Residue Replacements in an Antibody Fv Against a Cohnella Transcriptional Regulator

The target was a helix-turn-helix transcriptional regulator from Cohnella.

Target sequence: MPATDREIDGAAECQSAIEEVLEVIGGKWSFLVIAHLKGSPVRFNELKRRIAGISTQSLAVFLRQLERSGIVRREVFPTLPVTVEYSLTEKGMDYAGLIEAIRRCGIKWRGGAQ

Starting Fv, with the heavy and light chains each numbered sequentially: VH: DVQLQESGPSLVKPSQTLSLTCSVTGDSITNGFWSWIRKFPGNRLEYMGFVFEEGNTYYNPSLKSRISITRDTSKNQYYLDLNSVTTEDTATYYCANDLLDYWGQGTLVTVSA VL: DIVLTQSPATLSVTPGNSVSLSCRASQSVSKSLHWYQQKSHESPRLLIKYASKLASGIPSRFSGSGSGTDFTLSINSVETEDFGMYFCQQGYDGPFTFGGGTKLEIK

Here is the predicted structure of the unmutated complex.
């Protein structure tokens, strides 16, 4: 049977929500950046040091995108000089869990499907 | 609403240092990183670099050691210094925010003897 | 550096007709491809972000598509205020780079 208008609307909303998640997860540095923020708050230079091969520009751009998406929290502390730390939001922790599940699934089935 | 405004000289002699100021209102320059871009005659755009936190900068390799971008958070301003200019540095210079969704109005700098 | 090649260099169109502008990247930039309009004596204006997302305040006659290396900006029913320069820009890796531009002019 063809889907009703209500069912089509619900499917479109679900598909849109999935696409938003996939856009974040599909980023070149998504796995590494989110994984390294999962623990404790991290300063920019430490995060850059932890992610081999990432440039200053790439990390700065990607962190800003994650901040605007509500995944990363950026906190400014009144030290001299000013200290800025990055951590995951509640939304960011959900994404970290999803990324870990995807990683585990990928490793488990690697080579088994072929 | 974020606004950026370039200021500085419009004429610079060859071999001198081109120095520009970007004044930012509506946001703190401690939020994100802050860029300089230039547009040459003939409509070619070049991303020059940015200033960020913890002494981090990024400079386009095409500019190598000629460029310096600094900031003063107390004035909410950031600066471009381009050393040893030639006539090939004649361009309209823009400041812009990190994701390039807010731009200044641009300032034409002519390098001429 | 990631090279962005825009075509055509100039596009002549009668108002009311639709056009498409092309941007090709020398390597994949995923969806990190943005489109700007620049009219004479103005600063660049963001039209499309992340290949297909319309920027705030931009008319719906503008749309974008593509991923990876091939991207298109479409203008449905061109209006006289749409004439000017159009640039693509990648923010994926290395220094941000811009395409050489497409001039949209009245036919």
């Amino acid at each position: 049977m063809p889907a009703t208008d209500r069912e089509i609307d619900g499917a479109a909303e679900c598909q849109s929500a999935i696409e938003e998640v996939l856009e974040v997860i599909g980023g070149k540095w998504s796995f590494l950046v989110i994984a390294h923020l999962k623990g404790s708050p991290v300063r920019f230079n430490e995060l850059k040091r932890r992610i081999a091969g990432i440039s200053t520009q790439s990390l700065a751009v990607f962190l800003r995108q994650l901040e605007r998406s509500g995944i990363v929290r950026r906190e400014v502390f009144p030290t001299l000089p000013v200290t800025v730390e990055y951590s995951l939001t509640e939304k960011g922790m959900d994404y970290a869990g999803l990324i870990e599940a995807i990683r585990r699934c990928g490793i488990k089935w690697r080579g088994g499907a072929q | 609403d974020v606004q950026l405004q370039e200021s500085g000289p419009s004429l610079v002699k060859p071999s001198q240092t081109l120095s520009l100021t970007c004044s930012v209102t509506g946001d703190s320059i401690t939020n994100g990183f802050w860029s300089w871009i230039r547009k040459f005659p003939g409509n070619r755009l070049e991303y020059m670099g940015f200033v960020f936190e913890e002494g981090n900068t990024y400079y386009n390799p095409s500019l190598k050691s000629r460029i310096s971008i600094t900031r003063d958070t107390s004035k909410n301003q950031y600066y471009l210094d381009l050393n040893s200019v030639t006539t090939e540095d004649t361009a309209t210079y823009y400041c812009a925010n990190d994701l390039l969704d807010y731009w200044g109005q641009g300032t034409l700098v002519t390098v001429s003897a | 550096d990631i090279v962005l090649t825009q075509s055509p260099a100039t596009l002549s169109v009668t108002p009311g007709n639709s056009v498409s502008l092309s941007c090709r990247a020398s390597q994949s930039v995923s969806k990190s491809l943005h489109w700007y309009q620049q009219k004479s004596h103005e600063s660049p204006r963001l039209l499309i972000k992340y290949a297909s997302k319309l920027a705030s305040g931009i008319p719906s006659r503008f749309s974008g598509s593509g991923s990876g290396t091939d991207f298109t900006l479409s203008i449905n029913s061109v209006e006289t205020e749409d004439f000017g320069m159009y640039f693509c820009q990648q923010g994926y890796d290395g220094p941000f780079t811009f395409g050489g531009g497409t001039k949209l002019e009245i036919k």

All structures and binding effects described here are computed predictions, not experimental measurements.

(1) The first replacement was heavy Phe52Trp, in CDR-H2, where the phenylalanine lay against target Phe44 and Ala60. The variant's predicted grip on the target was looser than that of the starting design, which remained the parent sequence. Tryptophan kept both contacts, but heavy Glu54 lost its hydrogen bond to the backbone of target Asn45, and heavy Asn56 lost its packing against target Phe44. The larger ring probably disturbed its neighbours in the loop.

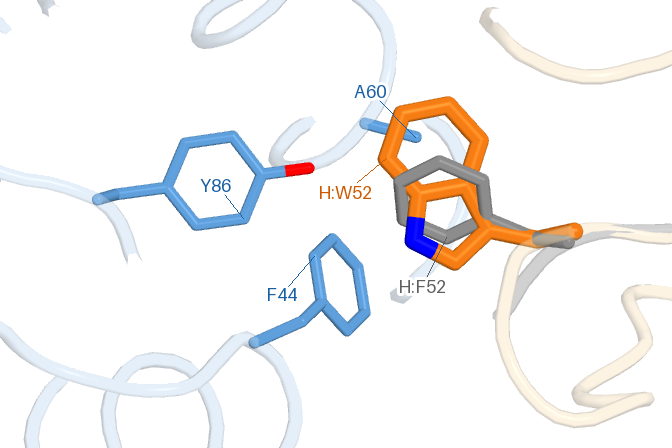
Heavy Phe52Trp, with the old side chain in gray, the new one in orange, and target Phe44, Ala60 and Tyr86 in blue. The close-ups each come from a single predicted structure, whose polar contacts are dashed; some don't hold up in repeat predictions, and the text doesn't count them.

(2) Light Phe96Val removed a CDR-L3 ring that rested on target Val61. Relative to the parent sequence, it seemed to leave modelled complex formation unaffected, and it was not retained. The valine only grazed target Gln57, while the heavy chain lost its salt bridges to target Arg68 and its packing against target Gln65. The contacts did not explain why these losses were tolerated.

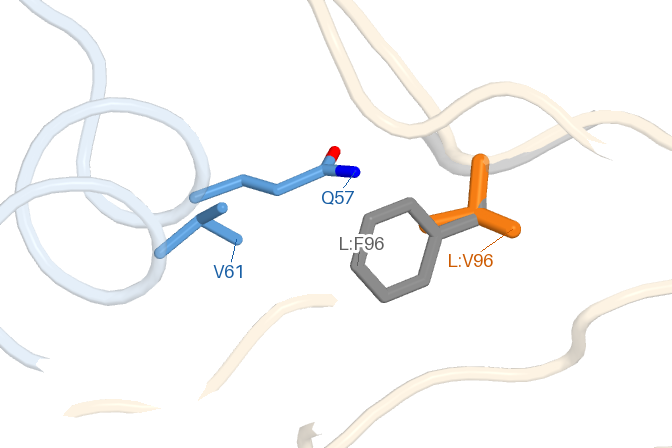
Light Phe96Val with target Gln57 and Val61.

(3) Heavy Gly32Tyr added a large side chain in CDR-H1, where glycine had scarcely reached target Arg74. When binding was computed, the result was parity with the parent sequence, which was kept. The tyrosine hydrogen-bonded to target Arg64 and Glu67 and packed against both, as well as Arg74. However, heavy Thr30 lost its bond to target Arg74, and heavy Glu53 its packing against target Tyr86. Gains and losses may have cancelled.

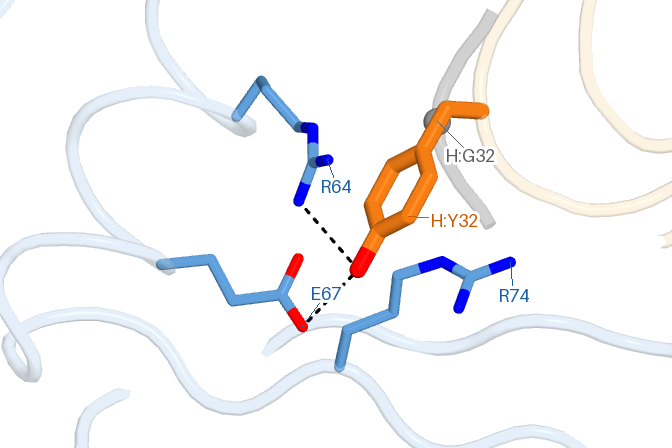
Heavy Gly32Tyr with target Arg64, Glu67 and Arg74.

(4) Heavy Leu99Ile altered a CDR-H3 residue that lay along a target helix, touching Arg64, Gln65 and Arg68. After the replacement, the Fv was predicted to bind much as before, and leucine stayed. Isoleucine reached only target Arg68, and salt bridges to target Arg68 and Glu23 disappeared. Branching nearer the backbone may have suited the helix less well, although no cost was evident in this background.

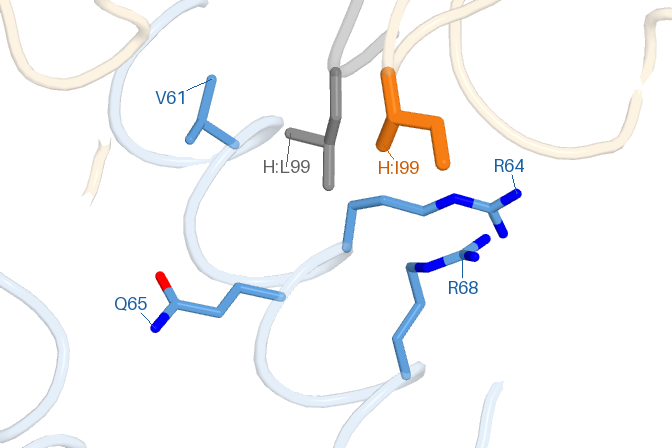
Heavy Leu99Ile with target Val61, Arg64, Gln65 and Arg68.

(5) Heavy Thr30Ser trimmed a methyl group from a CDR-H1 residue whose backbone hydrogen-bonded to target Arg74. Binding was expected to be on par with that of the parent sequence, and the variant was set aside. Serine made the same bond, presumably because a backbone interaction had little need of the methyl group.

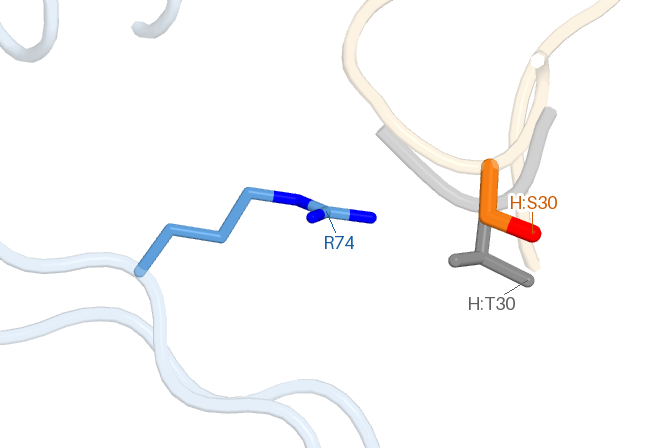
Heavy Thr30Ser with target Arg74.

(6) Heavy Asp98Glu was combined with light Tyr92Lys. The CDR-H3 aspartate had formed salt bridges with target Arg64 and Arg68, and the CDR-L3 tyrosine had leaned on target Lys28. Under these replacements, predicted binding was far worse, and both were discarded. The complex could not be modelled reliably, so the new contacts were unknown. A longer acid may have misplaced its charge, or the new lysine may have repelled target Lys28, but the two effects could not be separated.

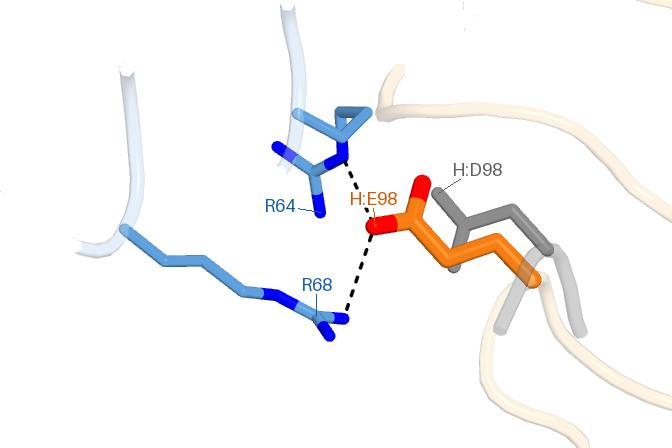
Heavy Asp98Glu with target Arg64 and Arg68.

(7) Light Phe96Trp enlarged the ring that touched target Val61. The variant's modelled grip was neither tighter nor looser, and phenylalanine was kept. Tryptophan preserved that contact, while heavy Leu99 lost its packing against target Gln65, and light Tyr92 against target Lys28. Together with the valine variant, this suggested that light position 96 tolerated hydrophobic side chains of quite different sizes.

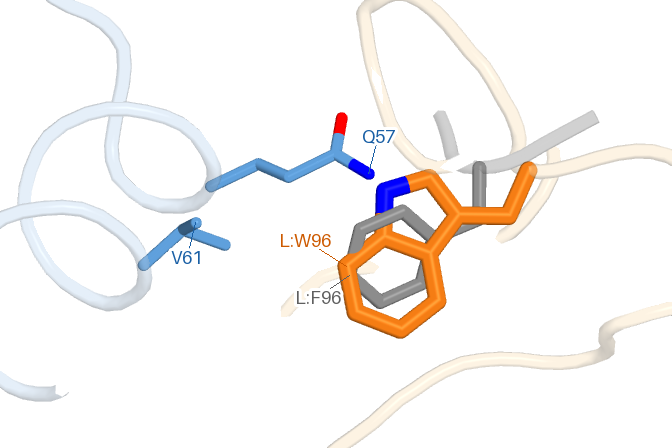
Light Phe96Trp with target Gln57 and Val61.

(8) Light Tyr50Ser shortened a CDR-L2 residue that both packed against target Gln65 and hydrogen-bonded to it. Relative to the parent sequence, predicted complex formation appeared unchanged, and the replacement was not adopted. Serine found no lasting partner, heavy Asp98 lost its bridge to target Arg68, and heavy Leu99 slipped off target Gln65. The tyrosine's contacts apparently contributed little on balance.

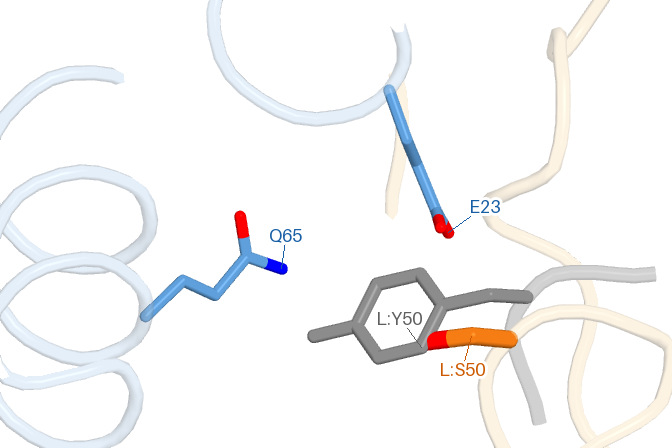
Light Tyr50Ser with target Glu23 and Gln65.

(9) Heavy Asn56Val replaced a CDR-H2 amide that lay against target Phe44 and hydrogen-bonded to target Asn45. Computed binding showed a gain, and this variant became the parent sequence. Valine kept the packing without the hydrogen bond. Heavy Glu54 exchanged its bond to the target backbone at Asn45 for one at Val84, and light Asp93 gained packing against target Lys28. A nonpolar side chain probably suited the target's aromatic ring better, since burying an amide requires stripping away its bound water.

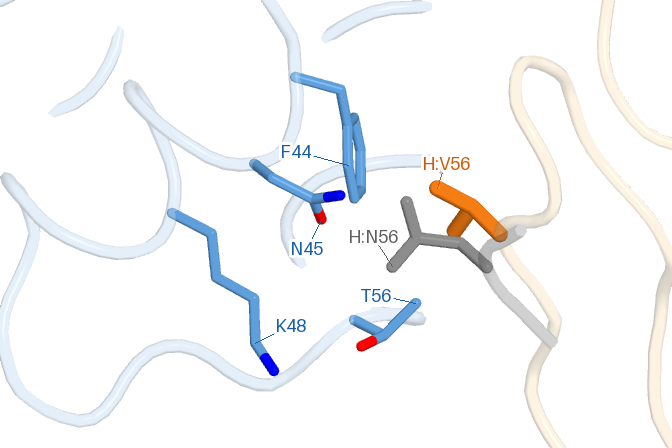
Heavy Asn56Val with target Phe44, Asn45, Lys48 and Thr56.

(10) Light Asp93Asn and light Phe96Leu were made together in CDR-L3. The aspartate had a salt bridge to target Lys28 and a hydrogen bond to target Ser58, while the phenylalanine touched target Val61. After these replacements, the Fv was predicted to bind more loosely, and neither was kept. Asparagine only brushed the aspartate's partners, and leucine packed against target Gln57 in place of Val61. Because light position 96 had tolerated other changes, the faded contacts at 93 were a plausible cause, though neither replacement was tested alone.

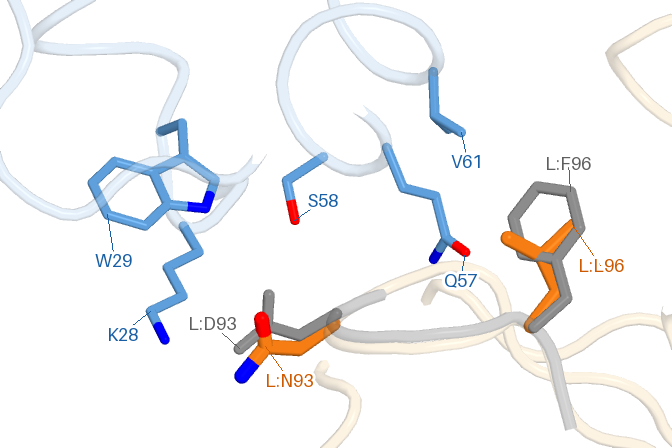
Light Asp93Asn and Phe96Leu with target Lys28, Trp29, Gln57, Ser58 and Val61.

(11) Heavy Leu99Ile was tried again, now alongside heavy Val56, with the leucine still spanning target Arg64, Gln65 and Arg68. Binding was expected to be weaker than that of the parent sequence, so leucine remained. Isoleucine again touched only target Arg68, and heavy Asp101 lost its salt bridge to that arginine. Poorer coverage of the helix may have contributed, but the contacts did not explain why the same replacement had been neutral earlier.

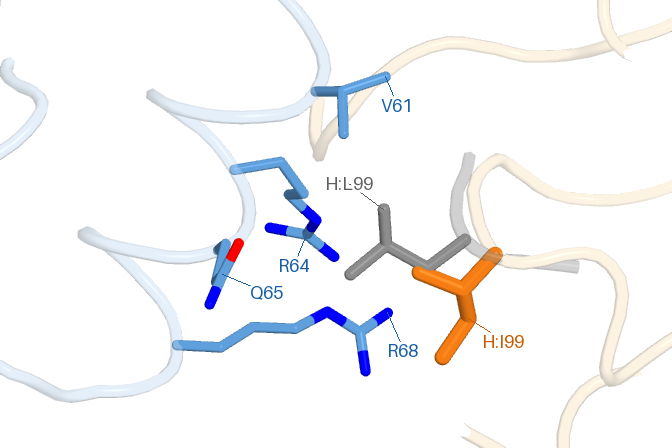
Heavy Leu99Ile with target Val61, Arg64, Gln65 and Arg68.

(12) Light Pro95Tyr replaced a CDR-L3 proline that made only glancing contact with target Gln57. Under this replacement, modelled binding was better, and it joined heavy Val56 in the parent sequence. Tyrosine packed against target Gln57 and hydrogen-bonded to target Ser55. Light Asp93 gained a backbone hydrogen bond to target Ser58 but lost its salt bridge, while light Tyr50 and Lys53 settled against target Glu23. Light Tyr50 also lost its bond to target Gln65, and heavy Phe50 its contact with target Thr56. The reach of the new ring and its hydroxyl probably outweighed these losses.

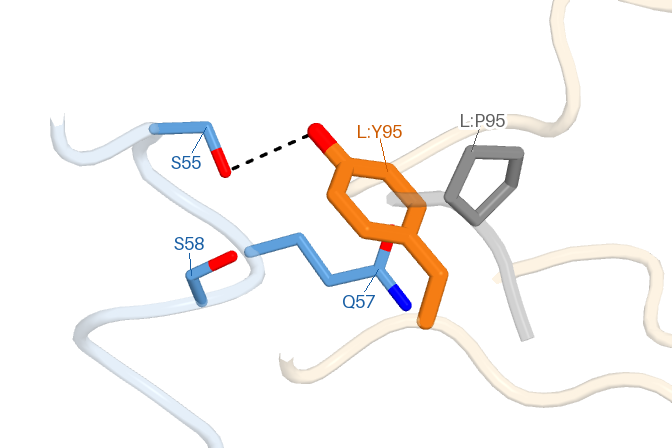
Light Pro95Tyr with target Ser55, Gln57 and Ser58.

(13) Heavy Phe33Asp put an acid in CDR-H1, where the phenylalanine covered target Ala60, Val61 and Arg64. The variant's predicted grip was far looser, and it was rejected. No dependable bound arrangement emerged from which to read new contacts. Despite the nearby arginine, a short, charged side chain was probably a poor match for the nonpolar patch formed by the target's alanine and valine.

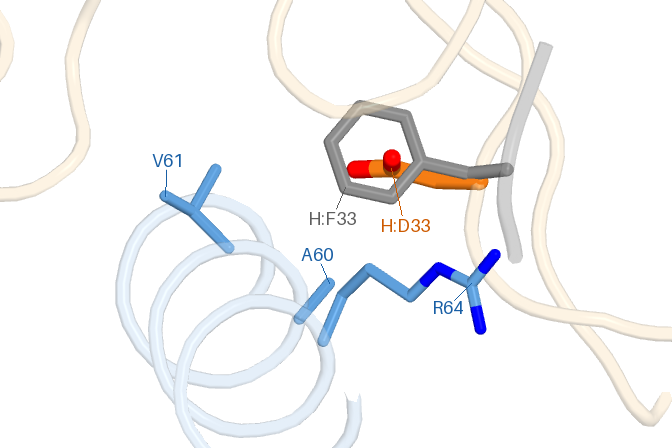
Heavy Phe33Asp with target Ala60, Val61 and Arg64.

(14) Heavy Asp98Gln removed the charge that paired with target Arg64 and Arg68. Relative to the parent sequence, it was predicted to disfavor complex formation, and aspartate was retained. Glutamine still lay against target Arg64 but formed neither salt bridge, and heavy Leu99 replaced heavy Phe33 in packing against that arginine. A new hydrogen bond from heavy Asn31 to target Arg74 apparently did not compensate. Since neutral variants had also lost the bridge to target Arg68, the pairing with Arg64 may have mattered more.

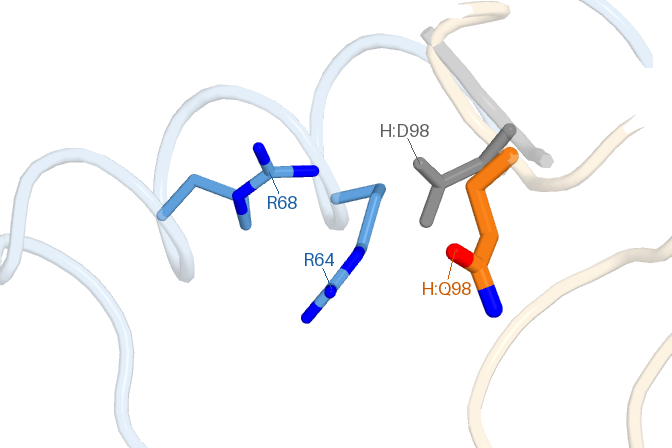
Heavy Asp98Gln with target Arg64 and Arg68.

(15) Light Lys53Tyr was paired with light Asp93Thr. The CDR-L2 lysine had formed a salt bridge with target Glu23, and the aspartate had touched target Lys28 and made a backbone hydrogen bond to target Ser58. Computed binding showed a large loss, and the parent sequence stood. Tyrosine packed against target Glu23 without a salt bridge, while threonine kept the backbone bond but lost the packing against target Lys28. Removing two charges complementary to the target may have been responsible, though the share of each was unknown.

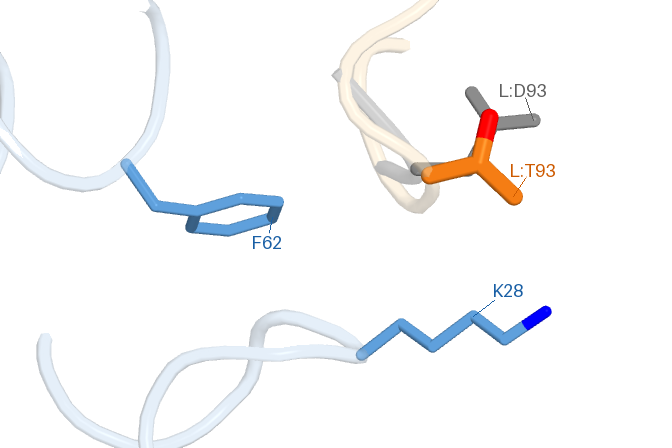
Light Asp93Thr with target Lys28 and Phe62.

(16) Heavy Glu53Gln was combined with light Gly91Trp. The CDR-H2 glutamate had a salt bridge to target Arg74, packed against target Val84 and Tyr86, and hydrogen-bonded to the latter. The CDR-L3 glycine hardly reached target Phe62 and Gln65. After these replacements, the Fv was predicted to bind more tightly, and both entered the parent sequence. Glutamine hydrogen-bonded to target Arg74 and Tyr86, and tryptophan lay against target Val61 and Gln65, although heavy Phe52 lost contact with target Phe44. The indole plausibly filled unused space while the amide preserved polar contacts, but neither could be credited alone.

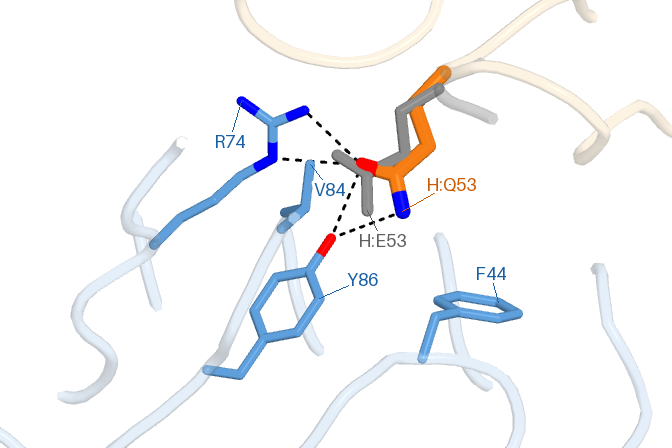
Heavy Glu53Gln with target Phe44, Arg74, Val84 and Tyr86.

(17) Heavy Val56Asn, a return to the starting residue, was made with light Phe96Leu. The valine had rested on target Phe44 and the phenylalanine on target Val61. Binding was expected to be weaker than that of the parent sequence, and the variant was dropped. Asparagine shifted to target Thr56, heavy Phe52 regained target Phe44, and leucine only skimmed target Gln57 and Val61. The result agreed with the earlier preference for valine, although the leucine may also have contributed.

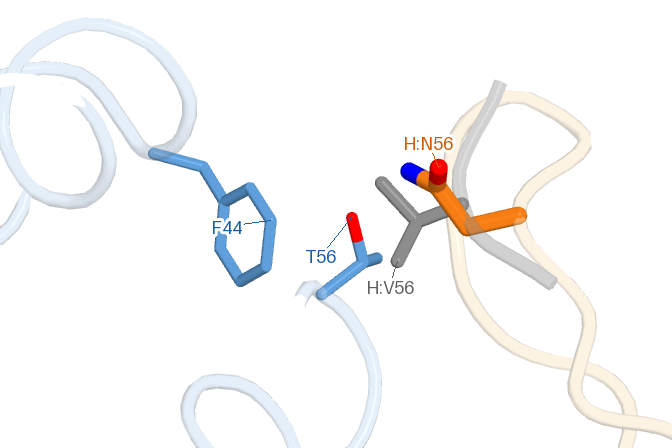
Heavy Val56Asn with target Phe44 and Thr56.

The best design overall was variant 16, carrying heavy Glu53Gln and Asn56Val with light Gly91Trp and Pro95Tyr. It was predicted to bind far better than the starting Fv, and its interface was modelled with confidence.

Final Fv: VH: DVQLQESGPSLVKPSQTLSLTCSVTGDSITNGFWSWIRKFPGNRLEYMGFVFQEGVTYYNPSLKSRISITRDTSKNQYYLDLNSVTTEDTATYYCANDLLDYWGQGTLVTVSA VL: DIVLTQSPATLSVTPGNSVSLSCRASQSVSKSLHWYQQKSHESPRLLIKYASKLASGIPSRFSGSGSGTDFTLSINSVETEDFGMYFCQQWYDGYFTFGGGTKLEIK

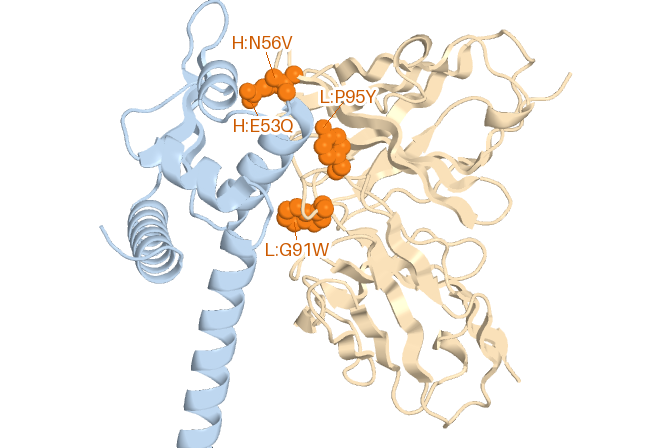
The whole final complex, with the target in pale blue, the Fv in pale orange, and side chains that differ from the start as orange spheres.

The predictions favored aromatic cover for the target helix bearing Gln57, Ala60 and Val61. Heavy Phe33 appeared especially important, and heavy Phe50, Phe52 and Tyr58 and light Phe96 shared this surface. Tyrosine at light 95 extended the cover and bonded to target Ser55, while a small nonpolar residue at heavy 56 suited target Phe44. Tryptophan at light 91 and glutamine at heavy 53 were favored as a pair, the former packing against the helix and the latter bonding to target Arg74 and Tyr86. Around this core, the best model placed heavy Asp98 against target Arg64 and Arg68, heavy Leu99 and Asp101 beside target Arg68, and light Lys53 against target Glu23.

The predictions disfavored aspartate at heavy 33, tryptophan at heavy 52, a neutral amide at heavy 98 and, once heavy Val56 was present, isoleucine at heavy 99. Variants that replaced light Lys53, Tyr92 or Asp93, or introduced heavy Glu98 or light Leu96, also fared worse, although these changes were only examined in pairs. Additional contacts alone did not ensure better predicted binding, so each side chain had to be judged together with its effects on the rest of the interface.